Researcher: The target is acyl-[acyl-carrier-protein]--UDP-N-acetylglucosamine O-acyltransferase from Rickettsia, possibly one domain of it: MSNIPKIDDYYYRFLQSILLKTLEQNKAAETYLLQQDFNSALNEIRNVNEQLEEYSSILSLLKVIKTHFSDKKIYN

The starting antibody Fv, numbered sequentially along each chain, is: VH: QVQLVQSGAEVVKPGASVKVSCKASGYTFAVWIMHWVRQAPGQGLEWIGSIDANVDEINYAQKFQGRATLTVDTSISTAYMELSRLRSDDTAVYYCTRDASAGGGNLDVWGKGTTVTVSS VL: DIVMTQTPLSLSVTPGQPASISCKSSQSLLRSNGKTYLSWYLQKPGQSPQSLIYKASYRASGVPDRFSGSGSGTDFTLKISRVEAEDVGVYYCGQGLQLPLTFGSGTKVEIK

Here is the predicted structure of the unmutated complex.
């Protein structure tokens, strides 16, 4: 594993946490579906969608940073 | 089933410290933000602070900066709130609560609260 | 800090009748992502708060559809279409746009 700058490490851990949260929320949605509690299942899926929007936003930011500063290391 | 189980009621003297625990179960403790909120008798909700163990981020309301200490022990899925130099107006019920959003303050699961009484 | 102002401070409602609670924030709760960070909570007598509404209008899991939230910017409303005995308690709005998290002073709902 190469040395990751502080900003990249922070966002990397944040991105990992989002994926873990969505797994738990998807499991909760399945439980609600089995109980035919469709409003609660929808709520869990809304939360998943919002987590993935945040994930996508962070990836887009990191992509811009990498592309714009490819000849320079990004340190904070 | 997601649960937050808090430690029992405390009666303490002015000037002392108290440490309240909050044990989580039914979810991956370390990746969800935990908030602490208190409620004085007959009053509303007051935010104390939050801890995000995943990115080592702790925030305090200015009123509690220097007196409150938030910690976690991820090996036992437990959050702690310690409040020092207690005075009578710190008498309140102290809640731990989970943030279901990506930091957007959707407090979806609450502990039952820990009553802290500061009495001389 | 974002100040949250609730009205009314108390409400006495005949069972089966609607109730409406207003919450105003001192600044817009809209984040640049297009989401509005306003939540509603109910604290029943002797209990801890429970989530009712988040992002202004989404019902939390397990919350009956007689509860609805609306509003945008700085003005928000919680409506209960038909108040039941189990809806008695104190309702709080809270903002999640920025730290510190702040809450309204509460609206006590009682059965007449």

Modeller: All structures and outcomes here are computed predictions, with no experimental check.

Researcher: For binding, is heavy-chain Asn54→Glu an improvement or a regression over the starting design, our first reference?

Modeller: A predicted regression. Asn54 makes backbone hydrogen bonds with target Arg13. Glutamate might seem a natural partner for arginine, but the mutant cannot be placed reliably on the target, so contacts cannot explain the loss.

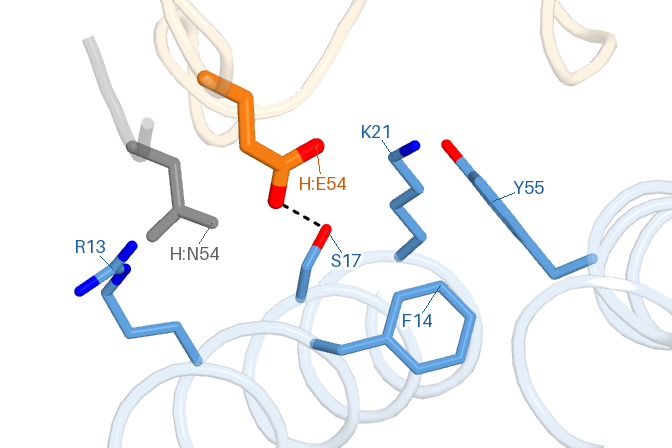
Heavy-chain Asn54→Glu near target Arg13, Phe14 and Ser17, with the old side chain gray, the new one orange and target residues blue. Throughout, dashed lines are the polar contacts of just the one model drawn; the description keeps to bonds found in a majority of the models.

Researcher: Any binding benefit from light-chain Tyr58→Arg?

Modeller: Yes, a predicted benefit, and this becomes the reference. Tyrosine rests against target Arg46. Arginine keeps that contact, packs against target Asn43, hydrogen-bonds to Asn47 and forms a salt bridge with Glu50. These gains appear to outweigh the like charge of Arg46 and some losses nearby, including the bridge from light-chain Lys35 to target Glu53.

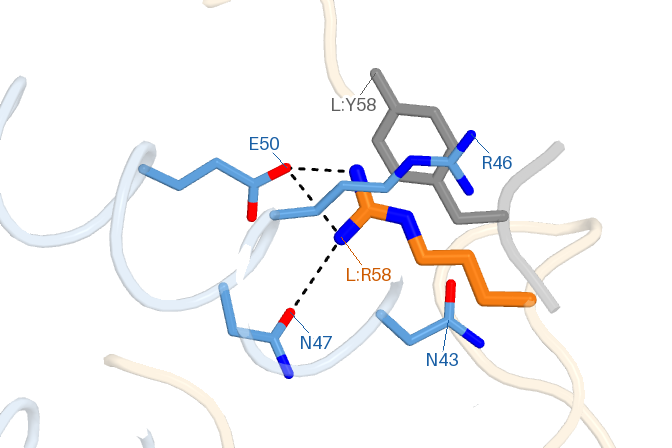
Light-chain Tyr58→Arg with target Asn43, Arg46, Asn47 and Glu50.

Researcher: Does heavy-chain Trp32→Tyr + Asp52→Phe weaken or strengthen the grip?

Modeller: It strengthens the predicted grip, and both edits carry forward. Tyr32 keeps tryptophan's packing against target Lys21 and its hydrogen bond to Glu24, giving up Gln25. Asp52 has no stable contact, whereas Phe52 lies against target Phe14 and Ser17. Covering that partly nonpolar patch plausibly helps, though this mutant cannot separate the two edits.

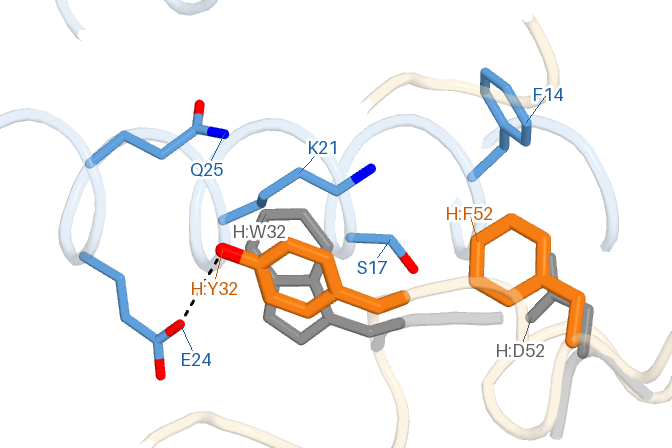
Heavy-chain Trp32→Tyr + Asp52→Phe with target Phe14, Ser17, Lys21, Glu24 and Gln25.

Researcher: Is heavy-chain Val55→Arg + Ala102→Leu an improvement or a regression?

Modeller: A large predicted regression. Val55 sits against target Tyr10, Arg13 and Phe14, while Ala102 grazes target Phe14 and Lys21. Arginine could be repelled by Arg13, and leucine could crowd the interface, but without a dependable bound structure both ideas are guesses.

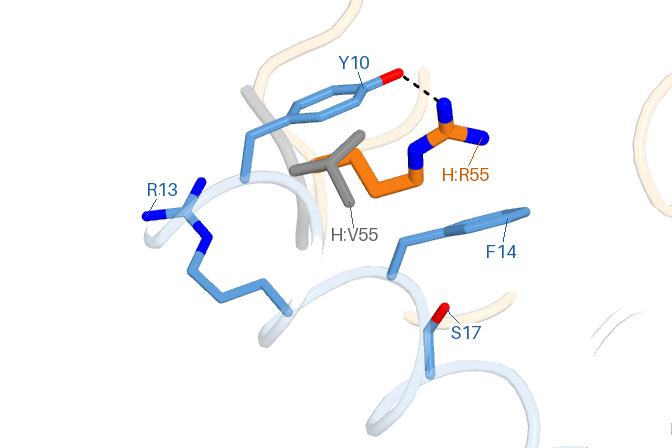
Heavy-chain Val55→Arg with target Tyr10, Arg13 and Phe14.

Researcher: Any benefit from heavy-chain Val31→Tyr + Phe52→Tyr?

Modeller: None, it is a major predicted liability. Val31 packs against target Ser17, Leu20 and Lys21, whereas Tyr31 packs only against Leu20, with a backbone hydrogen bond to Lys21. Tyr52 keeps phenylalanine's contacts. The ring may fit poorly at position 31, or the added hydroxyl at 52 may be costly to bury.

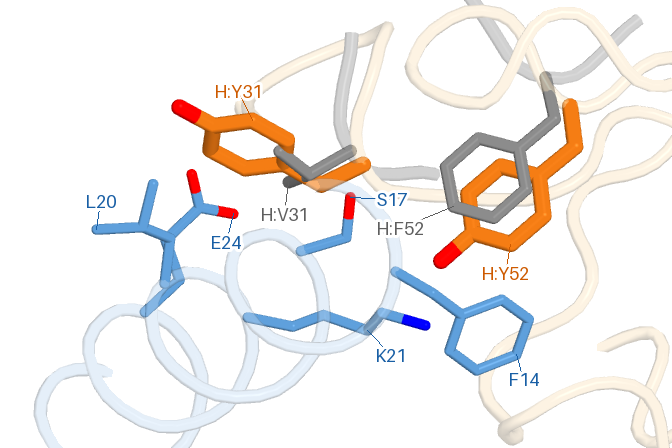
Heavy-chain Val31→Tyr + Phe52→Tyr with target Phe14, Ser17, Leu20 and Lys21.

Researcher: Does heavy-chain Tyr32→Trp + Asn54→Arg loosen or tighten the hold?

Modeller: It loosens the modelled hold greatly. Tryptophan regains target Gln25. Arg54 keeps hydrogen bonds to target Arg13 and Gln16, but loses asparagine's bond to Ser17 and brings a positive charge beside Arg13. Repulsion is a reasonable suspect, although light-chain contacts with target Asn43 and Arg46 also disappear.

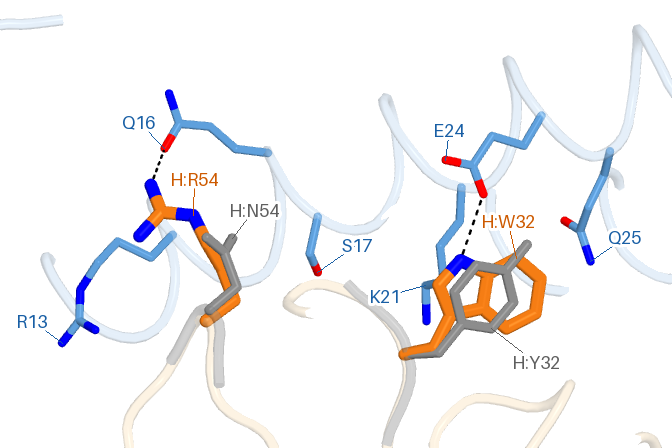
Heavy-chain Tyr32→Trp + Asn54→Arg with target Arg13, Gln16, Ser17, Lys21, Glu24 and Gln25.

Researcher: Is heavy-chain Asn54→Gln + light-chain Arg58→Lys a step forward or back?

Modeller: A predicted step back. Gln54 still hydrogen-bonds to target Gln16, but no longer to Ser17 or the Arg13 backbone. Lys58 retains the bridge to target Glu50 without packing against Arg46. The antibody shifts and gains contacts with target Gln51 and Glu54. Both edits conserve chemical character, which suggests that length and shape matter at one or both sites.

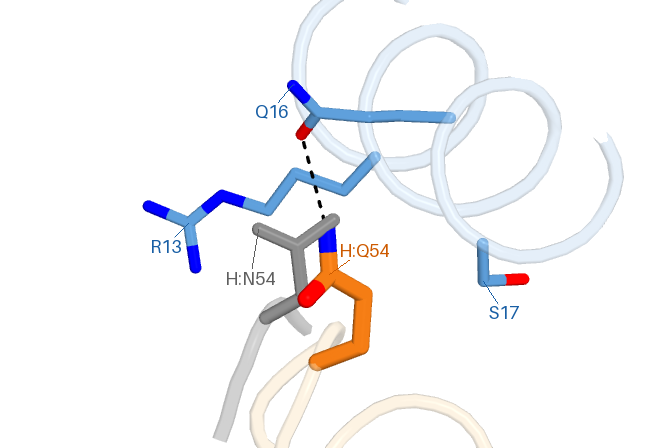
Heavy-chain Asn54→Gln with target Arg13, Gln16 and Ser17.

Researcher: Any binding benefit from heavy-chain Tyr27→Trp + Ala100→Ser?

Modeller: Yes, a computed benefit, so both join the reference. Before and after, position 27 only brushes target Glu24, and position 100 only brushes Lys21, Gln25 and Gln51, so their own contacts do not explain it. The effect may be indirect: light-chain Lys35 switches its salt bridge from target Glu53, which it had regained, to Glu50, and light-chain Arg58 recovers contacts with target Asn43 and Asn47.

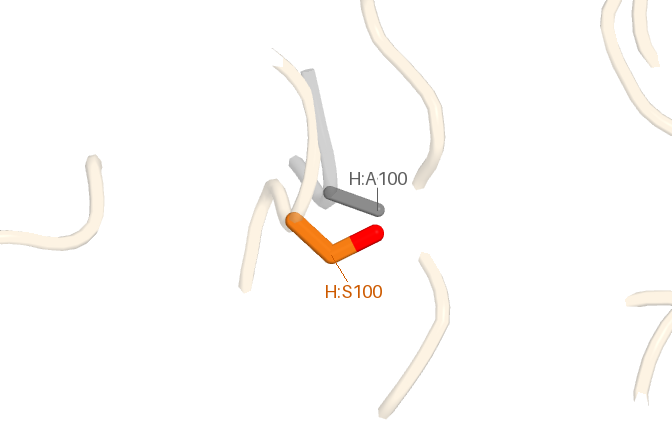
Heavy-chain Ala100→Ser, with no target residue near enough to be drawn.

Researcher: Is heavy-chain Ser100→Leu + Ala102→Thr an improvement or a regression over that reference?

Modeller: A regression in the predictions. Leu100 remains as marginal a contact as serine. Thr102 engages more than alanine does, packing against target Phe14 and hydrogen-bonding to Lys21, while light-chain Arg58 loses its packing against target Asn43. Extra contacts evidently need not mean a better design.

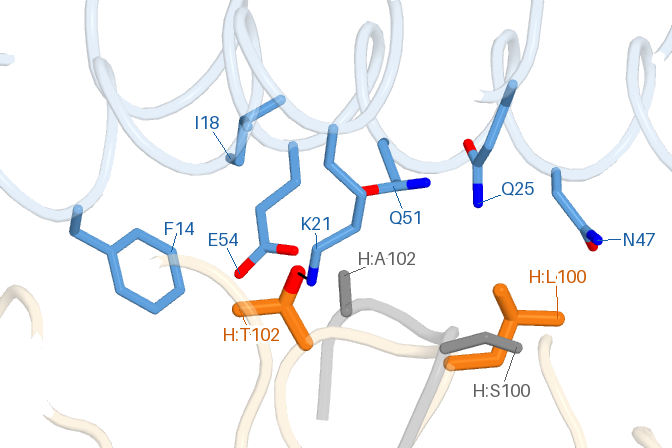
Heavy-chain Ser100→Leu + Ala102→Thr with target Phe14, Lys21, Gln25 and Asn47.

Researcher: Anything gained from heavy-chain Val31→Arg + light-chain Tyr54→His?

Modeller: Nothing, it is a severe predicted liability. In the reference, Val31 lies against target Ser17 and Leu20, and the framework residue Tyr54 both packs against and hydrogen-bonds to target Asn47. Arginine may be unwelcome near target Lys21, and histidine may fall short of Asn47, but the mutant's placement is too uncertain to tell.

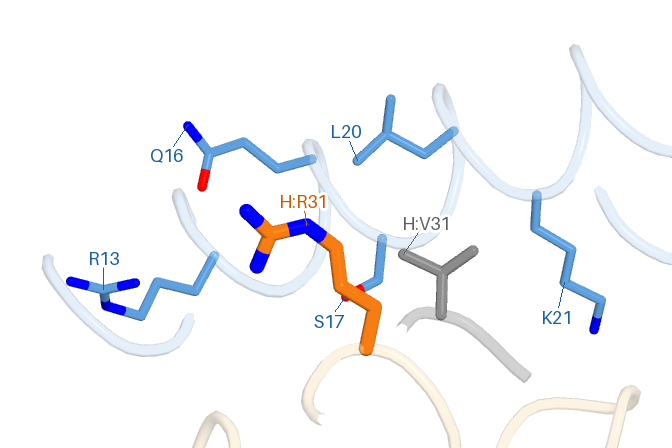
Heavy-chain Val31→Arg with target Ser17, Leu20 and Lys21.

Researcher: Does heavy-chain Phe52→Val weaken or strengthen the grip?

Modeller: It sharply weakens the predicted grip. Valine loses the ring's packing against target Phe14 and Ser17 and finds no lasting replacement. Heavy-chain Asn54 also loses its bond to target Gln16, and light-chain Lys35 its bridge to target Glu50. This single edit suggests that being nonpolar is not enough here, and that the side chain needs phenylalanine's reach.

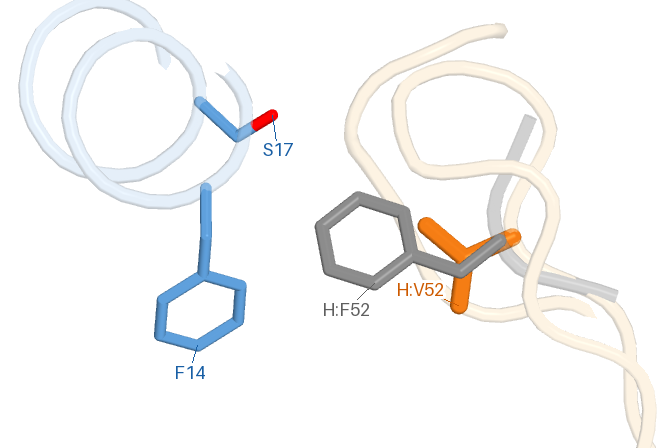
Heavy-chain Phe52→Val with target Phe14 and Ser17.

Researcher: Is light-chain Lys55→Leu better or worse for binding?

Modeller: Worse, as modelled. Lysine forms a salt bridge with target Glu50, whereas leucine is uncharged and hardly meets that residue. Losing the charge pair is the likely cost, even with light-chain Lys35 and Arg58 still facing the same glutamate.

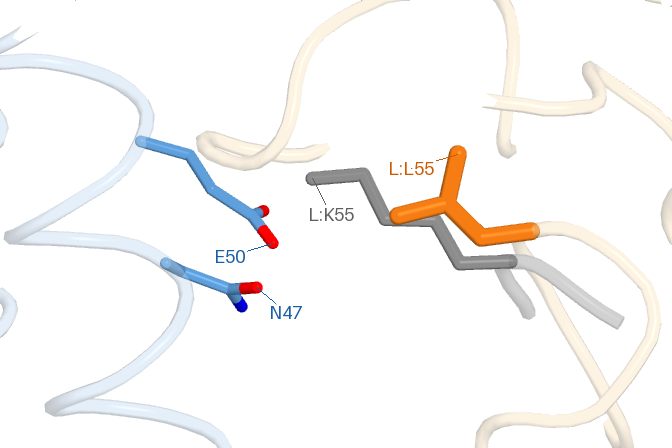
Light-chain Lys55→Leu with target Asn47 and Glu50.

Researcher: Any benefit from heavy-chain Trp27→Tyr + Ala102→Gly?

Modeller: No predicted benefit and no harm, so the reference stays. Either ring at 27 just skims target Glu24. Glycine keeps only a faint contact with target Lys21, and heavy-chain Ser101 loses its backbone hydrogen bond to that lysine. Neither Trp27 nor Ala102 seems essential, unless the two edits offset each other.

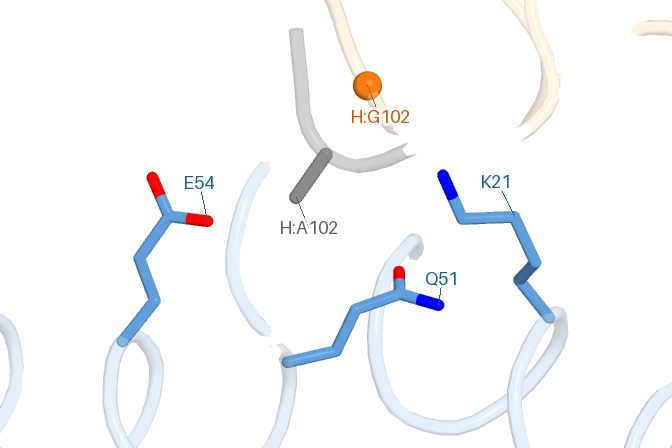
Heavy-chain Ala102→Gly with target Lys21, Gln51 and Glu54.

Researcher: Does heavy-chain Asp99→Ser loosen or tighten the hold?

Modeller: It loosens the computed hold. Asp99 has only a glancing contact with target Lys21, and serine has no consistent one. Heavy-chain Ala102 gains packing against target Phe14, but heavy-chain Ser101 loses its bond to Lys21. The previous mutant loses that bond without harm, so aspartate may contribute something else, such as attracting the lysine or shaping the loop.

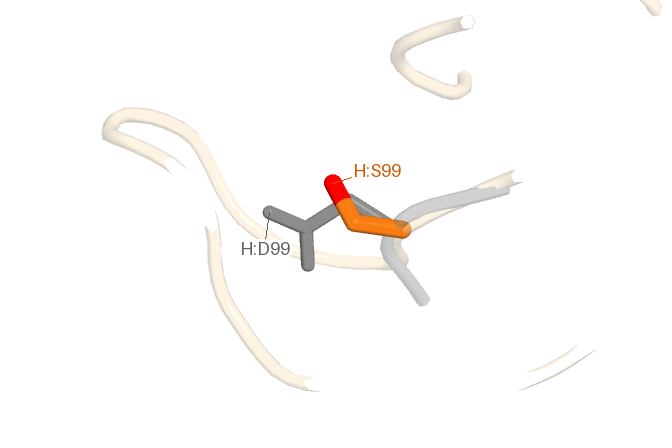
Heavy-chain Asp99→Ser, with no target residue close enough to appear.

Researcher: Is heavy-chain Ser101→Gly + Ala102→Asn an improvement or a regression?

Modeller: A predicted regression. Gly101 keeps the backbone bond to target Lys21. Asn102 replaces alanine's faint contacts with packing against target Phe14 and Glu54 and hydrogen bonds to Lys21, Gln51 and Glu54, while light-chain Arg58 stops packing against target Asn43. The contacts give no clear explanation. Glycine may make the loop too flexible, or asparagine's bonds may not repay the cost of shedding water.

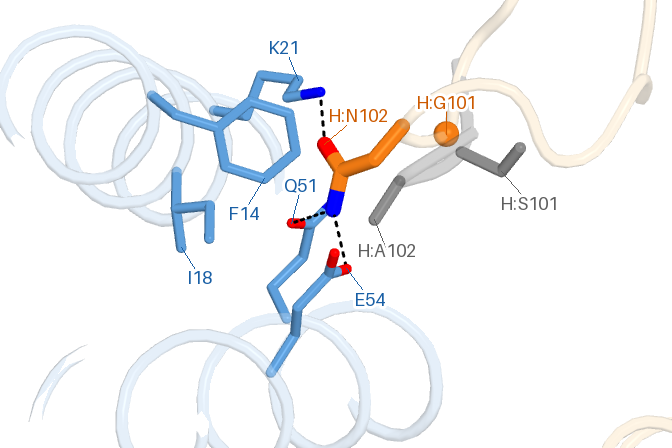
Heavy-chain Ser101→Gly + Ala102→Asn with target Phe14, Lys21, Gln51 and Glu54.

Researcher: Any binding benefit from heavy-chain Asn54→Arg + Val55→Pro?

Modeller: None, it is a large predicted liability. Arg54 again sits by the like charge of target Arg13, and it loses asparagine's bonds to Gln16 and the Arg13 backbone. Proline keeps valine's packing partners but could constrain the loop, and light-chain Tyr54 stops packing against target Asn47. Both Arg54 mutants fare badly, which implicates arginine without isolating it.

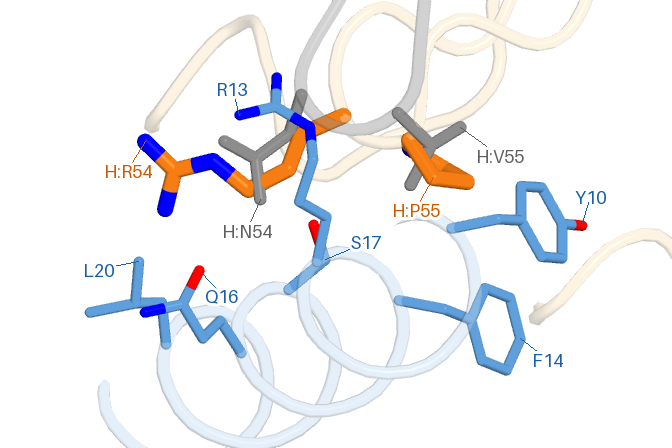
Heavy-chain Asn54→Arg + Val55→Pro with target Tyr10, Arg13, Phe14, Gln16 and Ser17.

Researcher: Which design comes out best overall?

Modeller: The one carrying light-chain Tyr58→Arg and heavy-chain Tyr27→Trp + Trp32→Tyr + Asp52→Phe + Ala100→Ser. It is predicted to be far better than the start, with moderate confidence in its interface: VH: QVQLVQSGAEVVKPGASVKVSCKASGWTFAVYIMHWVRQAPGQGLEWIGSIFANVDEINYAQKFQGRATLTVDTSISTAYMELSRLRSDDTAVYYCTRDSSAGGGNLDVWGKGTTVTVSS VL: DIVMTQTPLSLSVTPGQPASISCKSSQSLLRSNGKTYLSWYLQKPGQSPQSLIYKASRRASGVPDRFSGSGSGTDFTLKISRVEAEDVGVYYCGQGLQLPLTFGSGTKVEIK

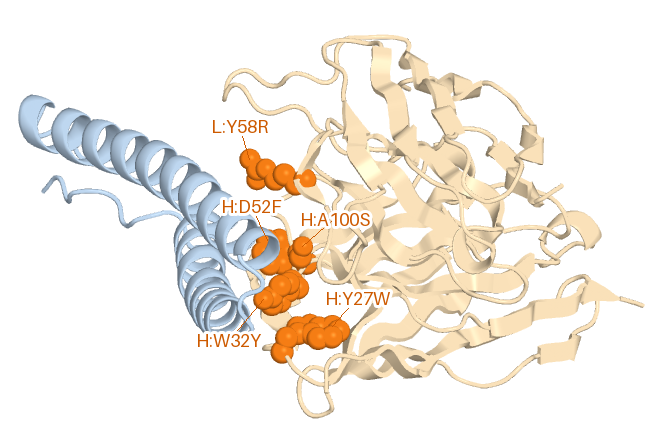
The whole final complex, with the target pale blue, the binder pale orange and side chains that differ from the start as orange spheres.

Researcher: What does this target want from a binder?

Modeller: On the heavy chain, the predictions favor phenylalanine at 52 against target Phe14 and Ser17, and a short neutral amide, Asn54, bonding to target Arg13, Gln16 and Ser17. Compact valines at 31 and 55 pack along the same helix. Heavy-chain Thr28 and Tyr32 offer hydrogen bonds to target Glu24, and heavy-chain Asp56 pairs with target Arg13.

On the light chain, they favor positive charge around target Glu50, supplied by Lys35, Lys55 and Arg58, with that arginine and Tyr54 also bonding to target Asn47.

They favor keeping heavy-chain Asp99, with small residues at 100 and 102. They disfavor a charged or longer side chain at heavy-chain 54, bulky replacements at 31 and 55, shrinking 52, and removing the charge at light-chain 55. Several of these preferences rest on paired edits, so the firmest are those seen singly: heavy-chain Phe52, Asn54 and Asp99, and light-chain Lys55 and Arg58.